# Nanobody mutations at a mixed nonpolar and charged site on ThiS

This site on the sulfur carrier protein ThiS from Bacillaceae puts exposed valine, isoleucine and phenylalanine side chains beside glutamates and an arginine. A binder faces the problem of covering nonpolar surface while leaving the neighbouring charges either paired or in water. The binder here is a 123-residue nanobody. All structures and outcomes below are computed predictions, and none is measured.

Target sequence: MKLLINGKERAVESKTLLDLMTELNVNGQLVVVELAGDIIPREQWSETELDEQKPVELVHFVGGG

Starting nanobody: EVQLLESGGGEVQPGGSLRLSCAASGFISRYLGDSWYRQAPGKQREWVSTIFFDGGTPMAESVKGRFTISRDNAKNTLYLQMSSLRAEDTAVYYCARGYHGGDHSIYQPELVWGQGTLVTVKP

A model of the two together, with the target as the first chain:
């Protein structure tokens, strides 16, 4: 599916937020995920389904952003 | 509005320990997590560790295994337990509370800063 991630469109194979972190090779321990304006706890990522109509925002706390 | 006040800084020998505290008061919506930063004389402020709203506690490689971040929600207080201290750990330590402002084109947290507490590790 094609997702909007931090304002950029990307084709992904993932179905959940947890799978997405792996596919993007993102260290999930360094970010907060906001899905269509909702802040999603890490413990919910495996159960949170991706949707082409729901933008994903990765908010980076480490100064590498 | 939230206000942050650090304490617990001081002078310590190499290999010693200190516990820093950051007392928070007030309210902030869209809370994301609390962090410790530090700034040595003549250097840029650097990230030390974060405790996220959901419990994650990443930290900088330079302090892994020596520092521990924690939070006491009943006291609204953030802690940094520092051990095996070295001369290069000498800095002013700042706590910061992070939240997500309304600007969805910015992918970094907004931060409210404390005033800092000095940690000096003797050579």
């Amino acid at each position: 599916m094609k997702l909007l991630i931090n304002g950029k469109e990307r084709a992904v194979e993932s179905k959940t937020l947890l799978d997405l972190m792996t596919e993007l090779n993102v260290n999930g321990q360094l970010v907060v995920v906001e899905l269509a304006g909702d802040i999603i706890p890490r413990e919910q990522w495996s159960e949170t389904e991706l949707d082409e109509q729901k933008p994903v925002e990765l908010v980076h706390f480490v100064g590498g952003g | 509005e939230v206000q942050l006040l650090e304490s617990g800084g001081g002078e310590v020998q190499p290999g010693g320990s200190l516990r820093l505290s950051c007392a928070a008061s007030g309210f902030i919506s869209r809370y994301l997590g609390d962090s410790w930063y530090r700034q040595a004389p003549g250097k840029q402020r650097e990230w030390v560790s974060t405790i996220f709203f959901d419990g994650g506690t990443p930290m900088a490689e330079s302090v892994k295994g020596r520092f521990t971040i924690s939070r006491d929600n009943a006291k609204n207080t953030l802690y940094l337990q520092m051990s095996s201290l070295r001369a290069e750990d000498t800095a002013v330590y700042y706590c910061a509370r992070g939240y997500h402002g309304g600007d969805h084109s910015i992918y970094q947290p907004e931060l409210v800063w404390g005033q800092g507490t000095l940690v000096t590790v003797k050579p």

Numbering is sequential along each chain and follows no antibody scheme. Each candidate is made from, and compared with, the best design so far, called the working design.

## L32V

The L32V variant is predicted to bind less tightly than the working design, so leucine stays. In CDR1, L32 rests on a nonpolar patch formed by target V32, I39, V59 and F61. With valine, the binder has no reliable placement. The shorter side chain probably cannot reach far enough across the patch.

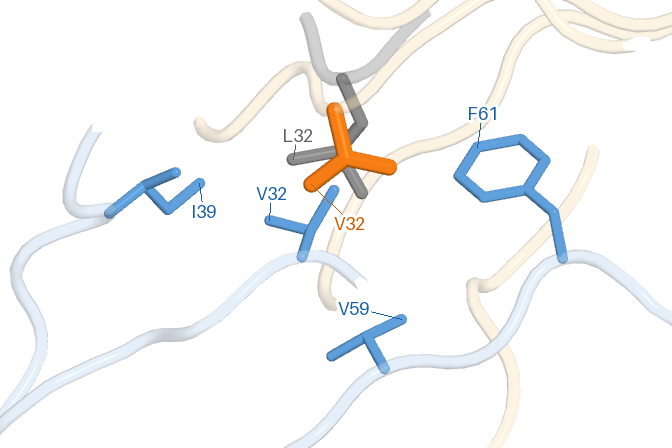
L32V beside target V32, I39, V59 and F61, with the old side chain gray, the new one orange and target residues blue. These views use one predicted model apiece and draw its polar contacts as dashes; the text goes by what most predictions agree on, which may be fewer bonds.

## Y107H

Under Y107H, predicted binding is better, and the mutation is carried forward. Y107 in CDR3 lies against target N6 and E57 and hydrogen-bonds to the backbone of N6 and G7. Histidine keeps only the packing with N6 and an existing backbone-to-backbone hydrogen bond with target H60. Since contacts are only lost, they do not explain the gain.

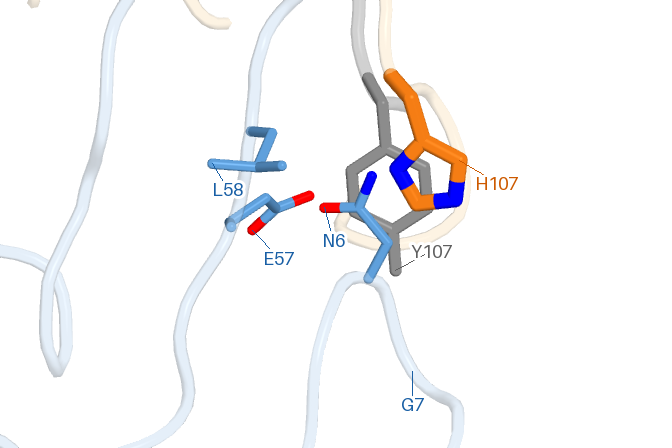
Y107H with target N6, G7, E57 and L58.

## P58A and G98A

With P58A and G98A in place, the binder is predicted to outbind the working design, and both are kept. In CDR2, P58 sits against target L30, whereas alanine only grazes Q29 and L30. In CDR3, the methyl group added at position 98 turns a marginal contact with target F61 into proper packing. Binder W47 also gains contact with target G63, and binder F52 with target Q29. Filling space beside F61 is a plausible benefit, but neither mutation is tested alone.

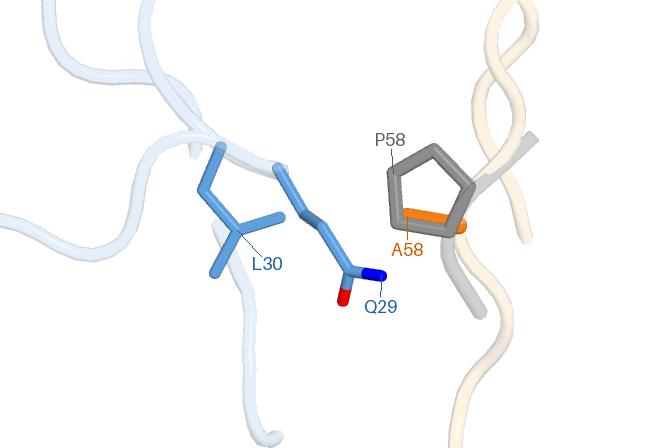
P58A with target Q29 and L30.

## P109D

P109D seems, by prediction, to hurt binding badly and is dropped. The proline ring in CDR3 lies on target V59 and F61, while the aspartate variant yields no dependable model of the complex. A likely cause is the cost of stripping water from a carboxylate against nonpolar surface. Losing proline's rigidity may also loosen the loop.

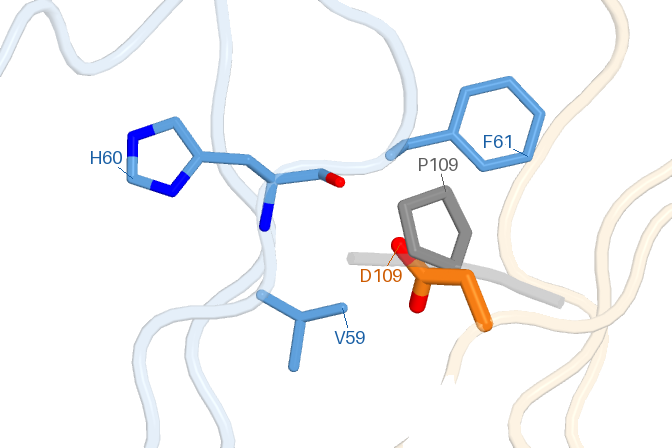
P109D with target V59, H60 and F61.

## L32K and T50W

The variant with L32K and T50W is expected to bind far worse, and neither mutation is kept. Binder L32 covers target V32, I39, V59 and F61, and T50 in CDR2 also meets F61. How the variant would sit is uncertain. Lysine may bury an unpaired charge and tryptophan may crowd F61, but their effects cannot be separated.

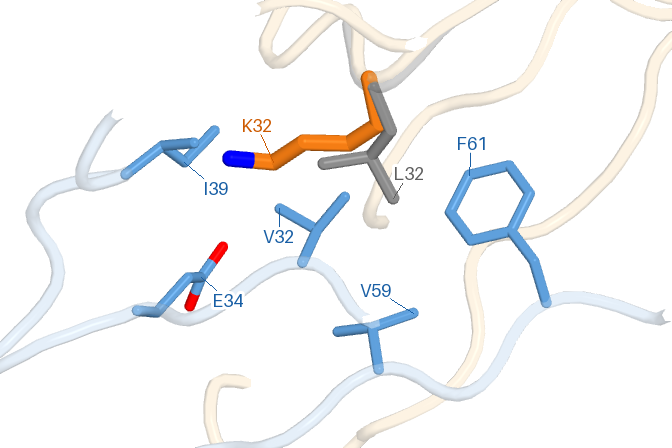
L32K, laid onto the earlier design's pose, with target V32, E34, I39, V59 and F61.

## F52L

Introduced into the working design, F52L produces a loss in predicted binding, so phenylalanine remains. Its ring in CDR2 spans target Q29, L30, V32, R42 and F61. Leucine holds the nonpolar partners but loses Q29 and R42, and the salt bridge from binder D54 to target R42 also disappears. Binder T50 and A58 pick up target L30 without making up the difference. The broad ring may help hold the arginine where D54 can pair with it.

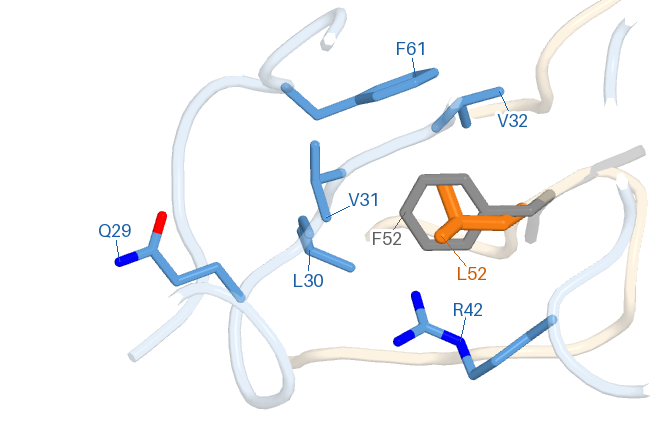
F52L with target Q29, L30, V32, R42 and F61.

## L32F

The modelled complex with the L32F variant is less tight than that with the working design, which is retained. Phenylalanine touches the same target residues as leucine: V32, I39, V59 and F61. However, binder H100 trades its hydrogen bond to target E34 for one to E57 and loses contact with V59. The extra bulk seems to disturb a neighbour without reaching any new partner.

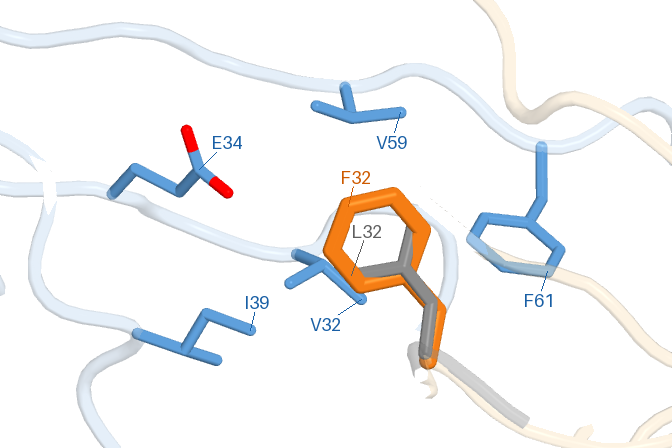
L32F with target V32, E34, I39, V59 and F61.

## D54E

Under D54E, computed binding is far worse, and aspartate stays. D54 in CDR2 fits against target P41 and R42, accepts a hydrogen bond from the R42 backbone and forms a salt bridge with its side chain. Glutamate preserves only the salt bridge. Charge alone thus appears insufficient, and the extra methylene probably carries the carboxylate past its backbone partner.

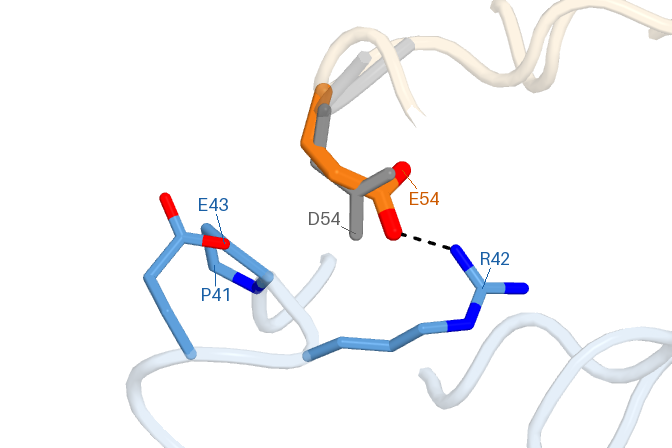
D54E with target P41, R42 and E43.

## A98L

With A98L in place, the binder is predicted to underperform the working design, so alanine is retained. Leucine still contacts target F61, but the surroundings shift. Binder L32 loses target I39, binder F52 loses target L30, and framework W47 gains target G64 while giving up V62. This suggests a space too small for leucine to enter without displacing the binder.

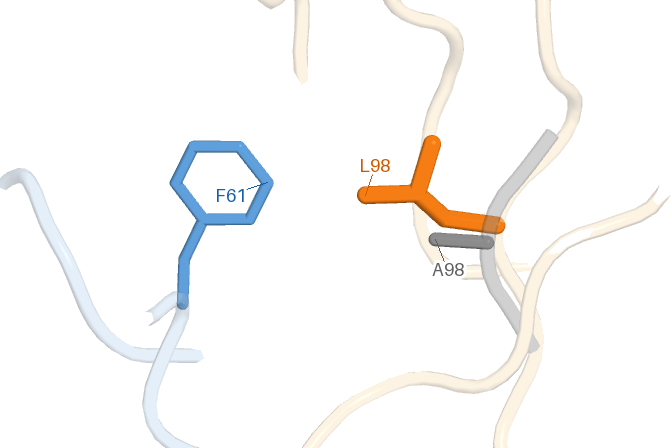
A98L with target F61.

## F53P

The prediction for F53P is that it hurts binding severely, and the candidate is set aside. F53 in CDR2 covers target V32, I39 and P41, whereas the proline variant cannot be placed with confidence. Proline removes the aromatic surface and restricts the backbone between binder F52 and D54, and either change could be responsible.

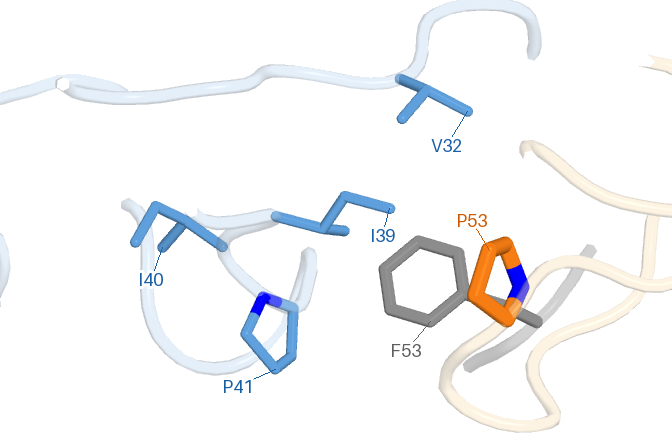
F53P with target V32, I39, I40 and P41.

## G102R

The G102R variant is expected to bind better and becomes the working design. Neither glycine nor arginine at this CDR3 position makes a lasting contact with the target, although binder H100 gains a hydrogen bond to target E57. Arginine might limit the loop's flexibility or attract the site's glutamates from a distance, but the contacts do not settle the cause.

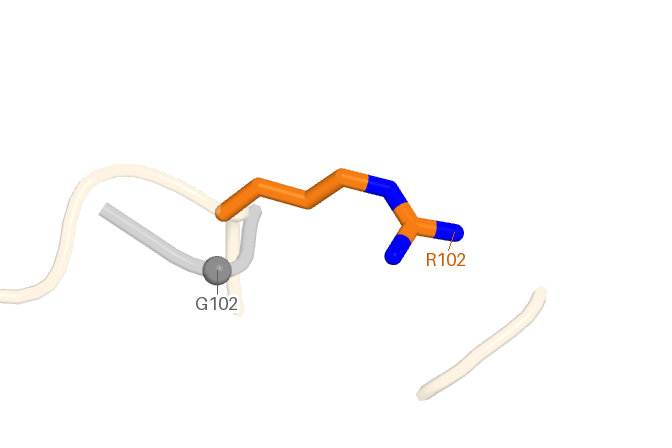
G102R, with no target residue close enough to be drawn.

## D54L

Introduced into the working design, D54L produces a large loss in predicted binding and is rejected. Aspartate lies near the like charge of target E43, so a neutral residue could relieve some repulsion. Leucine, however, can form neither the salt bridge nor the backbone hydrogen bond with target R42, and no trustworthy bound arrangement emerges. Those bonds probably outweigh any penalty from E43.

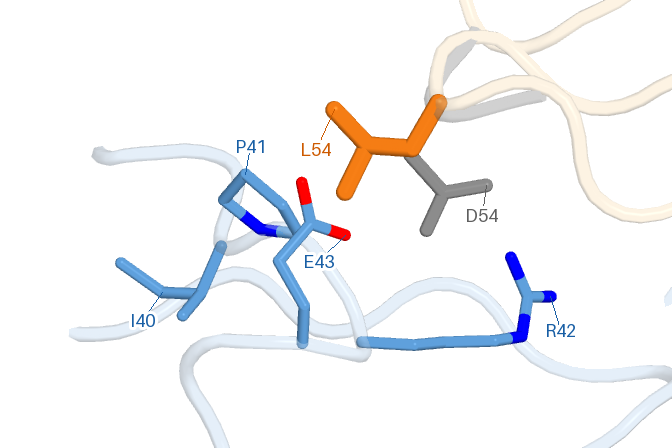
D54L, laid onto the earlier design's pose, with target I40, P41, R42 and E43.

## L32G

The L32G variant is predicted to bind far less tightly than the working design, which keeps its leucine. Glycine leaves no side chain to cover target V32, I39, V59 and F61, and the binder's position becomes uncertain. Together with the milder loss for valine, this suggests that the penalty grows as nonpolar surface is removed. A more flexible CDR1 may add to it.

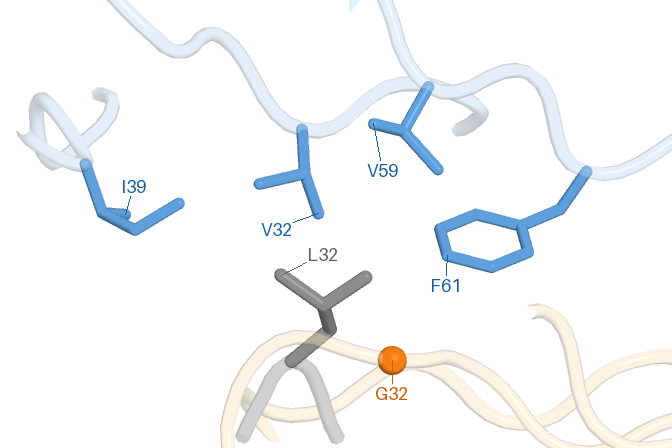
L32G with target V32, I39, V59 and F61.

## F53M

Under F53M, modelled binding is much worse, and the mutation is discarded. Where phenylalanine meets target V32, I39 and P41, methionine reaches only I39. Binder L32 also loses target I39, and binder H104 no longer packs against target E57. Methionine is nonpolar and lacks proline's backbone restriction, so the flat shape of the ring itself appears to matter.

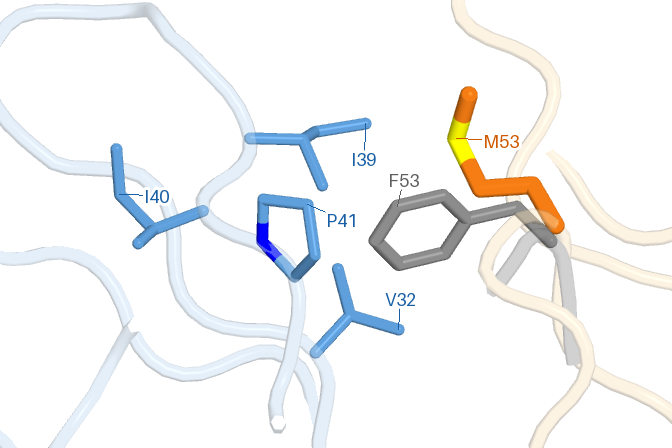
F53M with target V32, I39, I40 and P41.

## F52A and D54L

With F52A and D54L in place, predicted binding falls far short of the working design, and neither is adopted. The pair removes the ring spanning target Q29, L30, V32, R42 and F61 along with the carboxylate that holds R42. The resulting complex is poorly defined. D54L alone already causes a large loss, so the cost of F52A cannot be read from this candidate.

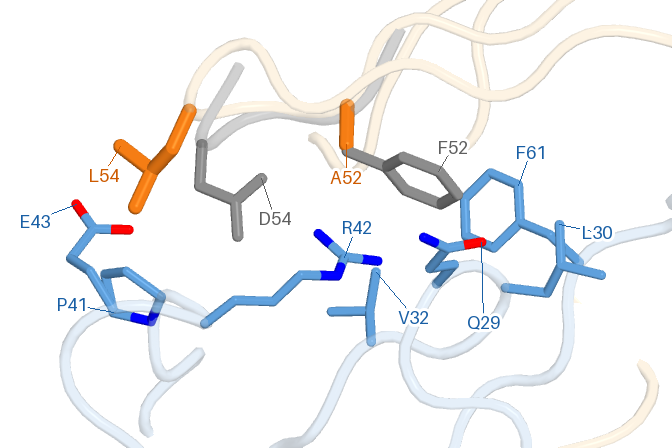
F52A and D54L, laid onto the earlier design's pose, with target Q29, L30, V32, P41, R42, E43 and F61.

## F53P and D54A

Together, F53P and D54A are predicted to hurt binding greatly, leaving the working design unchanged. The original residues cover target V32, I39 and P41 and bond to R42, while the variant finds no convincing position. Alanine cannot replace the carboxylate's bonds, but F53P is very damaging by itself, so the share due to D54A is unknown.

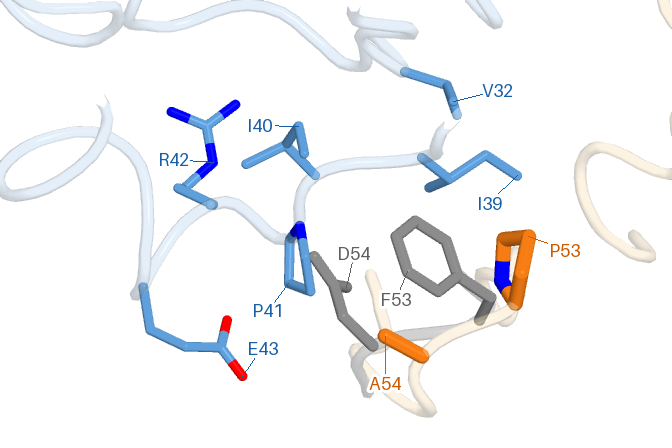
F53P and D54A with target V32, I39, P41, R42 and E43.

## The design with P58A, G98A, G102R and Y107H

The best design overall carries these four mutations. It is predicted to bind far better than the starting nanobody, and its interface is modelled with confidence.

Final nanobody: EVQLLESGGGEVQPGGSLRLSCAASGFISRYLGDSWYRQAPGKQREWVSTIFFDGGTAMAESVKGRFTISRDNAKNTLYLQMSSLRAEDTAVYYCARAYHGRDHSIHQPELVWGQGTLVTVKP

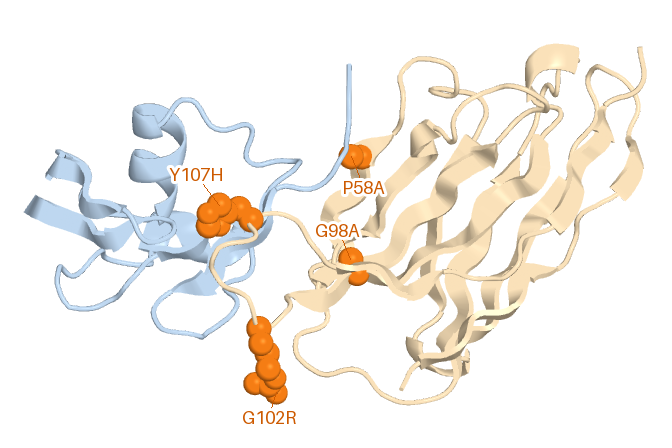
The whole final complex, with the target pale blue, the binder pale orange and side chains that differ from the start as orange spheres.

The predictions favor closely fitted nonpolar cover for target V32, I39, V59 and F61. On the binder, that means leucine at 32, phenylalanine at 52 and 53, and proline at 109, with W47 and T50 adding contacts alongside. Alanine at 98 is favored when introduced with alanine at 58.

At the polar rim, they favor aspartate at binder position 54, which engages both the backbone and the side chain of target R42. Binder R30, H100 and H104 supply partners for target E34 and E57, though these positions are not varied. Histidine at 107 and arginine at 102 are preferred for less evident reasons.

The changes to avoid are shrinking or enlarging binder L32, adding leucine's bulk at 98, giving up either CDR2 phenylalanine, lengthening or neutralizing D54, and placing charge against the target's nonpolar patch.